# A nanobody against the loops and hydrophobic patch of RimM

The binder covers a patch of aromatic and aliphatic side chains, bordered by loops with exposed backbone, on ribosome maturation factor RimM from Erysipelotrichia. Every structure and binding effect described here is a computer prediction, not a measurement.

Target sequence: MTHQYLLIGYVVGPFSLDGTLKILSKTDFAEQRYHPGNSLILFDPKKERSTTVHVVNFRASGSFDFVKFAEINSPEDAIKFKRFEVRAKKDYSLLSDDSYFFDDLIGCEVINEAGEALGIVGVVEQFPAHITLRIKREKQKDFFVPFIQVFIRNVDIKQKIIEINVIEGML

Starting nanobody: QVQLQESGGGLVQAGGSLRLSCAASGSSISGLDVGWYRQAPGKQREFVAISIIRIKLYAGSVKGRFTISRDNAKNTVYLQMNSLEPEDTAVYYCNVVKGLTDYWGQGTQVTVSA

A model of the two together, with the target as the first chain:
């Protein structure tokens, strides 16, 4: 069963008087995820409730993303979302049987079934049996994923997302 | 368990077209990863095209000249090759992946003359 959401961060709390949120980043594609106008979800994992928000602006600094949402306009509004997950909706209904080059896989964010980022496709290698993705990670060794449907759960070139089935020893 | 037989290769002049066919037996190819690879003399086998999940991926060298397709009712994979160039000369291999297992055909020779 394919999950409907990507985890892209955790709300730490308010950052400024205009209601900007400080978010612990869980994505290597923050600029694309927090592009102005994008619709995202703030999810309360304790109560399993969601609030839809829309990005106004974004700035990254260190491990944090600082995001102004149109719906959150004061520190008092912002504090209500402390410890919420920031999620992007997967919209697989927009996927088509489109034609791409295999180099279009480079730069895609690789996620597990829970929507957690694992790394970014750095190289697409042609091994004798399969195209194999070499996944780059910031503080960990690269790992490899053969590009076959046993391991590849979904591919969305428009959103630059590849969902994989993680097996023992892969990471 | 899956047997693959390519056909449709041959000699063609540059600018021409060929359609390769890959007949599968022993298992349905419906829902499976399918693909085409090629090997020129003295070179490593290289990726040409694959159809996986809902997308098709192509090598940059085929620049929209080649199209992979399948007909599940005939249990057959195709490669339509247009605007052929001498650099496309190779043995072309059909590939099907079932689970973790690759199945390969014996190949069909494509020769493109100037």

Numbering runs sequentially along each chain, not by an antibody scheme. Substitutions are always in the binder, and target residues are marked as such. Each round modifies the reference, the best design up to that point.

## CDR2 and the hydrophobic patch

Problem: In round 1, what follows from Arg54 to Gly, Leu57 to Phe and Asp102 to Phe?

Solution: Predicted binding is greatly reduced, so the start remains the reference. Phe57 reaches target Ile157, but the binder shifts and loses hydrogen bonds to target His130, Gln149 and Gln126. No single substitution can be blamed.

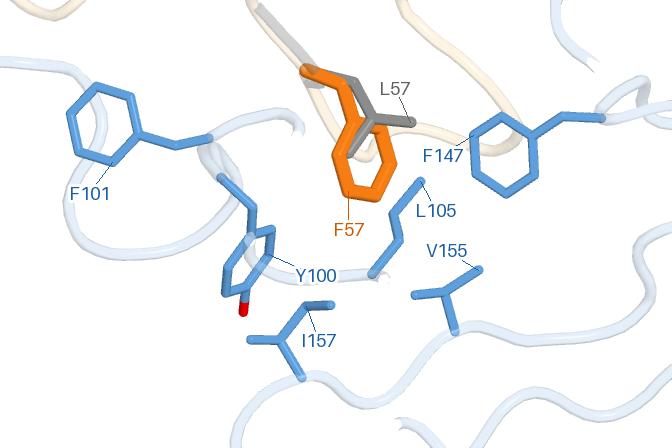
Leu57 to Phe near target Tyr100, Phe147 and Ile157, with the superimposed old side chain gray, the new one orange and the target blue. Here and below, any dashes link polar atoms that lie close in one sampled model; the text follows the consensus of the predictions, so the two can differ.

Problem: Round 2 combines Leu57 to Phe with Ile53 to Leu and Asp102 to Tyr. What happens?

Solution: The variant outperforms in silico and becomes the reference. Phe57 adds target Phe102 and Ile157 to leucine's contacts, plausibly filling the hydrophobic patch better. Leu53 extends to target Gln149 and Arg153, while Tyr102 trades a hydrogen bond with target His130 for added packing against target Ile148.

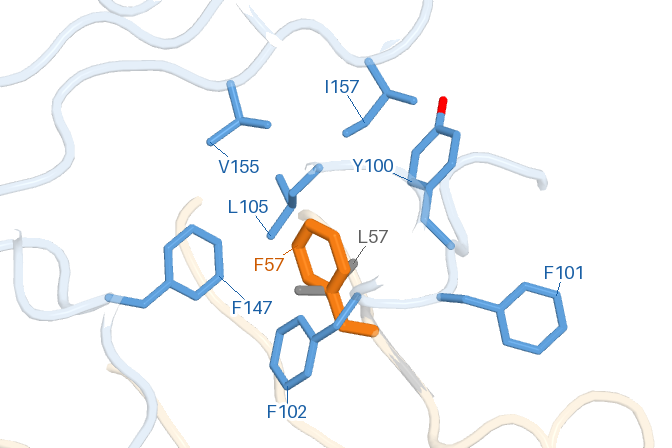
Leu57 to Phe among target Tyr100, Phe102, Leu105, Phe147 and Ile157.

Problem: How does round 3 fare with Phe57 to Leu, Tyr58 to Trp and Ala59 to Gly?

Solution: The predicted effect is negative, and the reference stays. Trp58 finds target Phe29, Leu95 and Phe101, but Leu57 falls short of target Ile157, and the shifted binder loses contacts through Ile50 and Ile52. Gains at the edge may not repay losses at the centre.

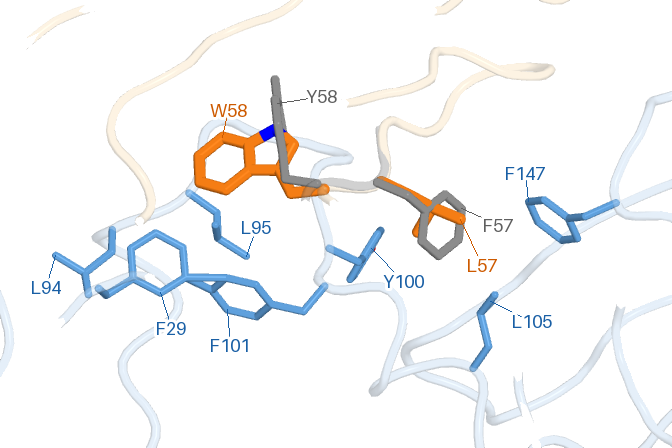
Phe57 to Leu and Tyr58 to Trp near target Phe29, Leu95 and Tyr100.

## Across the CDRs

Problem: What do Gly31 to Lys, Leu53 to Gly and Tyr102 to Glu do in round 4?

Solution: They are predicted to impair binding and are dropped. Lys31 keeps the backbone bond to target Gln149, but Gly53 gives up leucine's contacts. Glu102 hydrogen-bonds to target His130 without tyrosine's packing, suggesting that buried surface matters more here.

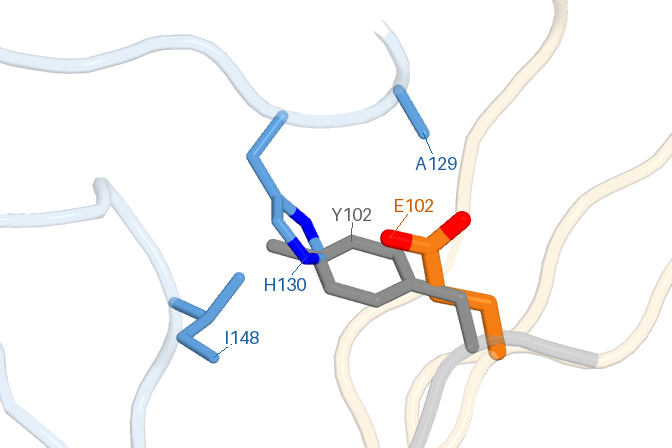
Tyr102 to Glu beside target Ala129, His130 and Ile148.

Problem: Round 5 tries Ile50 to Ala, Tyr58 to Ala and Leu100 to Trp. With what result?

Solution: The set is predicted to be very harmful and is discarded. The binder cannot be placed reliably. The alanines may remove support from target Phe102 and Ser99, or tryptophan may crowd target Val150 and Phe151.

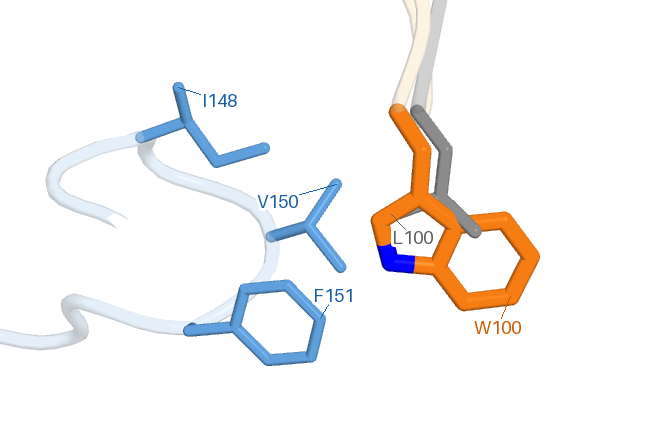
Leu100 to Trp, overlaid on the reference pose, near target Val150 and Phe151.

Problem: What comes of Ile50 to Leu, Ile55 to Val and Tyr58 to Gln in round 6?

Solution: Predicted binding is improved, and all three carry forward. Leu50, branching farther from the backbone than isoleucine, reaches target Phe147 as well as Phe102. Gln58 hydrogen-bonds to target Ser99 and keeps the backbone pairing with target Tyr100. The shorter Val55 loses touch with target Val155.

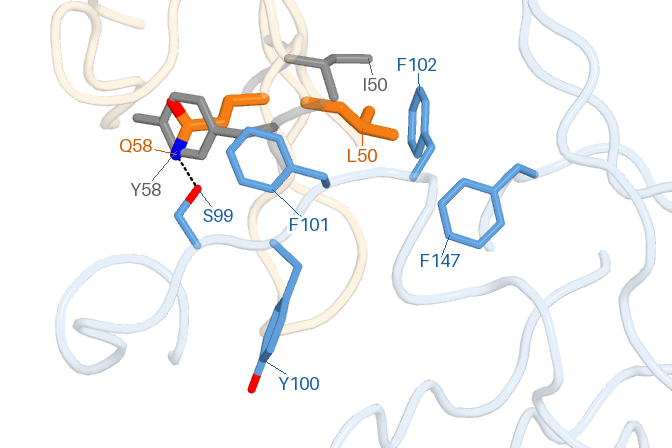
Tyr58 to Gln and Ile50 to Leu near target Ser99, Phe102 and Phe147.

Problem: In round 7, how do Leu50 to Val, Lys56 to Phe and Tyr102 to Thr compare?

Solution: They underperform badly in silico and are not kept. With no dependable model of the complex, one can only suspect that shorter side chains miss target Phe147 from position 50 and target Ile148 from position 102.

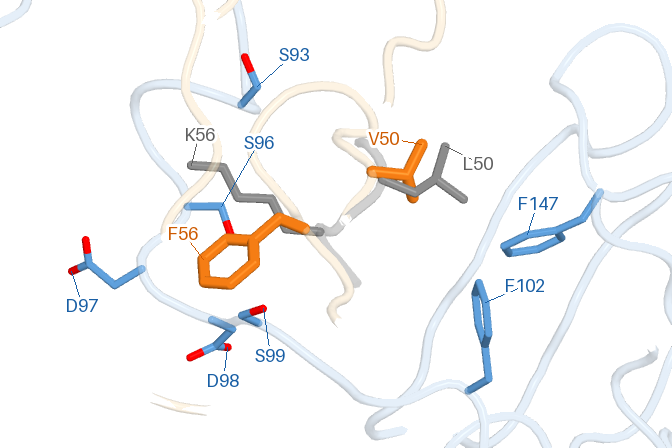
Lys56 to Phe and Leu50 to Val, overlaid near target Ser99 and Phe147.

## The target loop around Gln149

Problem: Round 8 brings Asp33 to Glu, Leu53 to Gly and Tyr102 to Phe. What is the effect?

Solution: The predicted effect is strongly negative, and the reference holds. The binder's position is uncertain. Glycine removes a side chain that lay against target Gln149 and Ile152 through Asn154, and the longer glutamate may disturb aspartate's hydrogen bonds to target Gln149.

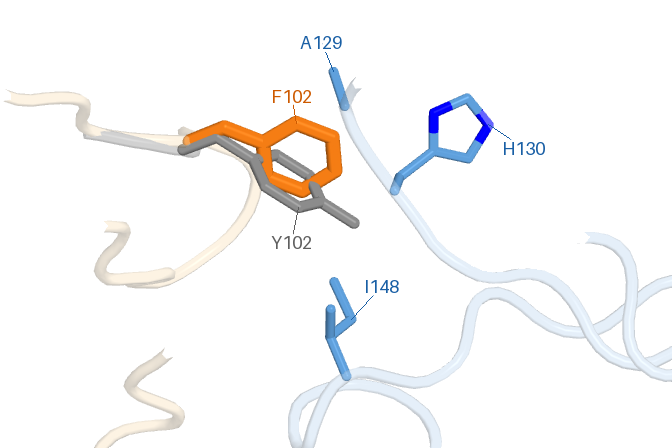
Tyr102 to Phe, overlaid near target His130 and Ile148.

Problem: What happens in round 9 with Leu32 to Val, Gly99 to Leu and Leu100 to Tyr?

Solution: Predicted binding is sharply reduced, so none is retained. Leu100 rested on target Val150 and Phe151, whereas tyrosine only grazes the former. The binder moves, and Gly31 and Asp33 lose their hydrogen bonds to target Gln149.

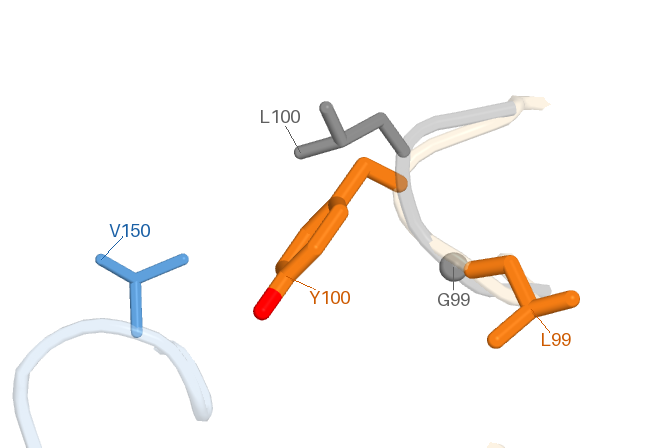
Leu100 to Tyr and Gly99 to Leu beside target Val150.

Problem: How does round 10 turn out with Phe57 to Leu, Val97 to Ile and Gly99 to Asn?

Solution: The trio is predicted to be harmful and is set aside. Positions 97 and 99 keep their partners, but Leu57 loses target Phe102, Leu105 and Ile157. As in round 3, the missing ring is a likely contributor.

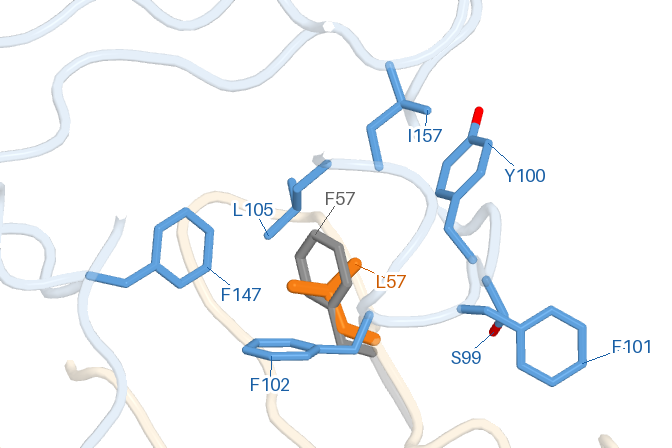
Phe57 to Leu among target Tyr100, Phe102, Leu105 and Ile157.

Problem: Round 11 introduces Asp33 to Gln, Arg54 to Gly and Leu100 to Phe. What follows?

Solution: Together they are predicted to be helpful, giving a new reference. Gln33 exchanges aspartate's hydrogen bonds to target Gln149 for one to the backbone of target Phe147, and lies against target Ile148. Gly54 drops a contact with target Tyr92, but its flexibility may allow the new bond from Leu53's backbone to target Gln149. Phe100 covers target Val150 and Phe151, as leucine did.

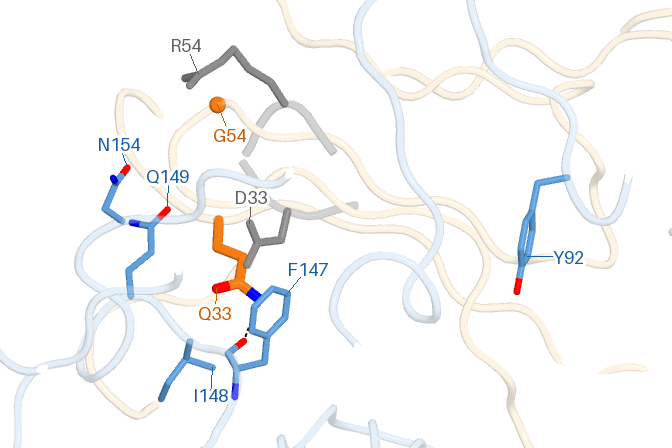
Asp33 to Gln and Arg54 to Gly near target Tyr92, Phe147 and Gln149.

## Along CDR2

Problem: What do Ile52 to Tyr, Leu53 to Phe and Phe57 to His yield in round 12?

Solution: They are predicted to impair binding severely and are dropped. No trustworthy arrangement emerges. Rings at 52 and 53 may be too bulky beside target Ile152, and histidine brings polarity to a hydrophobic site.

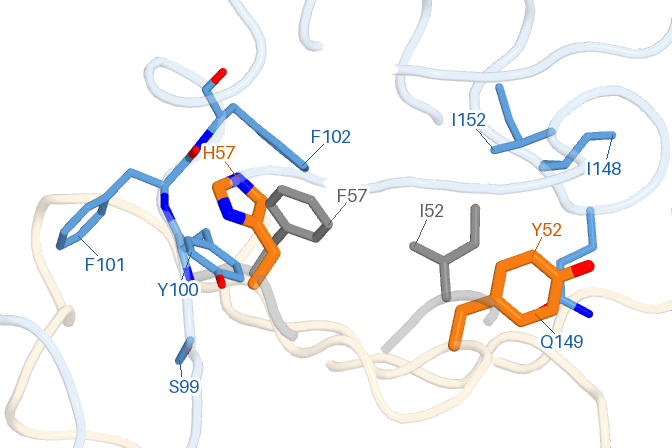
Phe57 to His and Ile52 to Tyr, overlaid near target Tyr100 and Ile152.

Problem: In round 13, what results from Gly31 to Leu, Ile52 to Ala and Phe57 to Trp?

Solution: The variant heavily underperforms in silico, leaving the reference in place. Its contacts are unresolved. Alanine probably cannot span target Phe147, Ile148, Gln149 and Ile152 as Ile52 does, and tryptophan may overfill the space at 57.

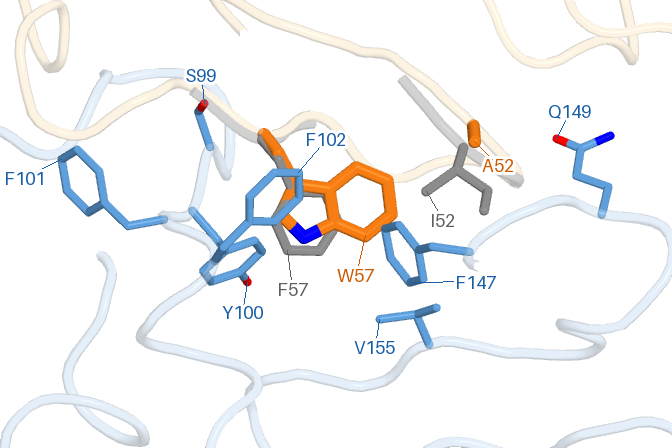
Phe57 to Trp and Ile52 to Ala, overlaid near target Phe102 and Phe147.

Problem: Round 14 tests Leu32 to Val, Phe57 to Tyr and Ala59 to Leu. How does it fare?

Solution: Predicted binding is much reduced, and nothing carries forward. The complex is too uncertain to show why. Tyrosine's hydroxyl could be buried without a partner near target Leu105 and Ile157, though the other substitutions may also contribute.

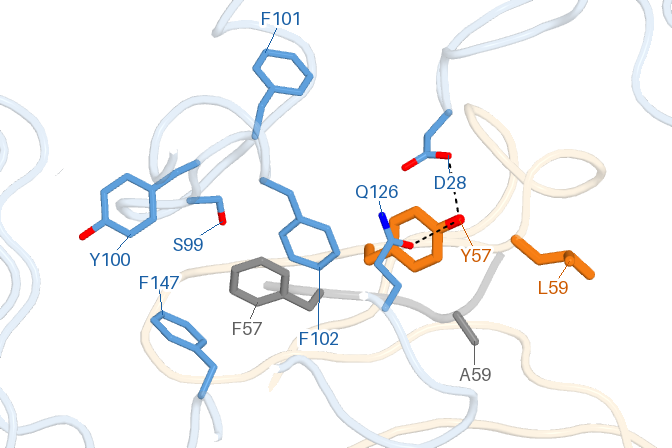
Phe57 to Tyr and Ala59 to Leu near target Phe101, Phe102 and Phe147.

Problem: What about Gly31 to Thr, Ile52 to Pro and Tyr102 to Leu in round 15?

Solution: The predicted effect is again strongly negative, and the reference stays. The binder has no reliable placement. Proline may distort CDR2, and leucine may replace tyrosine poorly against target His130 and Ile148.

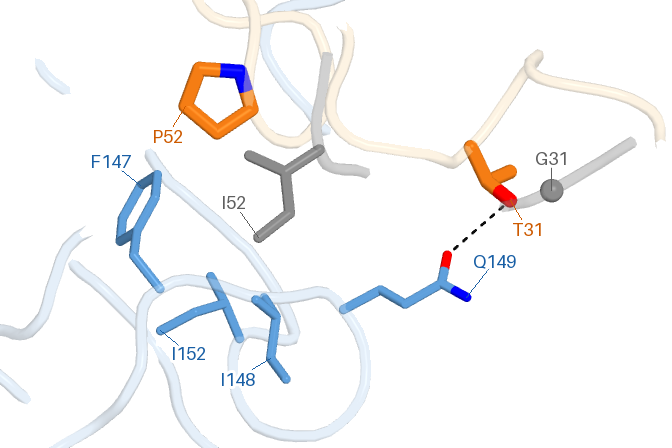
Ile52 to Pro and Gly31 to Thr beside target Gln149 and Ile152.

Problem: Where do Gly31 to Lys, Leu53 to Arg and Gln58 to Tyr lead in round 16?

Solution: They are predicted to be very harmful and are discarded. No convincing binding mode appears. Two long, positively charged side chains might crowd or repel each other near target Gln149, which Gly31 and Leu53 both engage through their backbones.

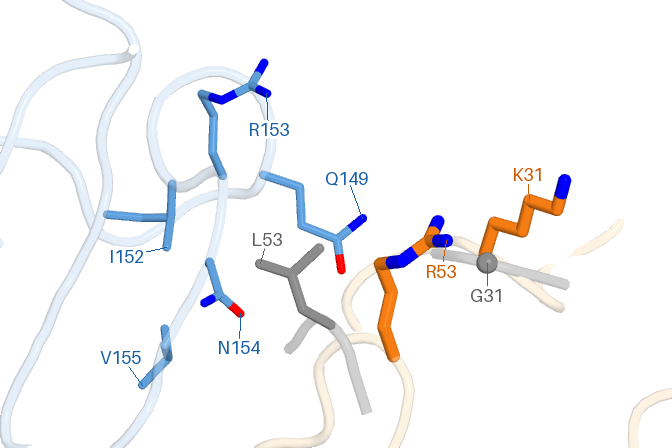
Leu53 to Arg and Gly31 to Lys, overlaid near target Gln149 and Arg153.

Problem: Round 17 restores starting residues through Leu50 to Ile, Gln58 to Tyr and Phe100 to Leu. What happens?

Solution: Predicted binding is reduced, and the reference is kept. Ile50 touches target Ile131 instead of Phe147, Tyr58 returns to target Ser99, and position 100 keeps its partners. The binder shifts, and framework residues Tyr37, Gln44 and Arg45 lose contacts with target Pro128.

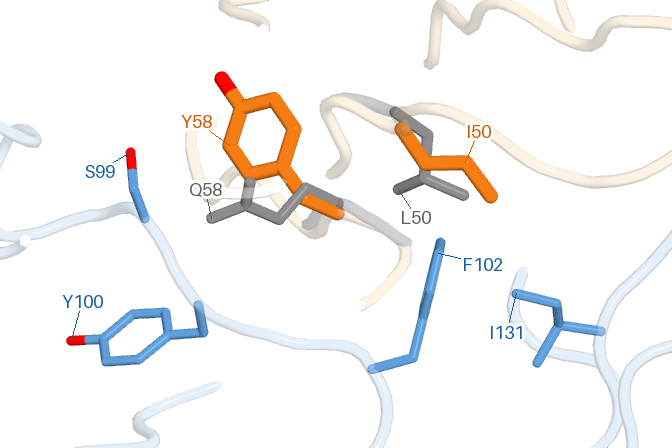
Gln58 to Tyr and Leu50 to Ile near target Ser99, Phe102 and Ile131.

## The whole interface

The best design comes from round 11 and far outperforms the start in silico. It carries Gln33, Leu50, Leu53, Gly54, Val55, Phe57, Gln58, Phe100 and Tyr102.

Final sequence: QVQLQESGGGLVQAGGSLRLSCAASGSSISGLQVGWYRQAPGKQREFVALSILGVKFQAGSVKGRFTISRDNAKNTVYLQMNSLEPEDTAVYYCNVVKGFTYYWGQGTQVTVSA

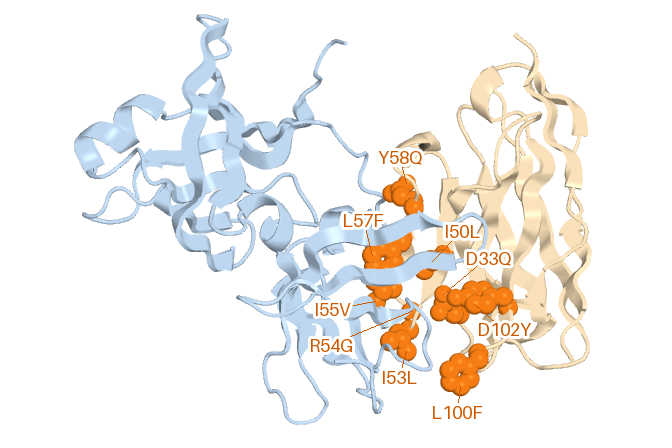
The final complex, target pale blue and binder pale orange, with side chains that differ from the start as orange spheres.

Because substitutions came in threes, individual preferences are inferences. The predictions favor a hydrophobic CDR2 core: Phe57 among target Tyr100, Phe102, Leu105, Phe147 and Ile157, with Leu50 and Ile52 on target Phe147 and Leu53 on target Ile152. In CDR3 they favor Phe100 over target Val150 and Phe151, and Tyr102 against target His130 and Ile148.

Hydrogen bonds surround this core. The backbones of Lys56 and Gln58 pair with target Tyr100, those of Gly31 and Leu53 engage target Gln149, and Gln33 reaches the backbone of target Phe147. The framework rests on target Pro128 and Ala129.

The predictions disfavor combinations that shrink positions 50 or 53, replace Ile52 or Gly31, or exchange Phe57 or Tyr102, even for another aromatic residue.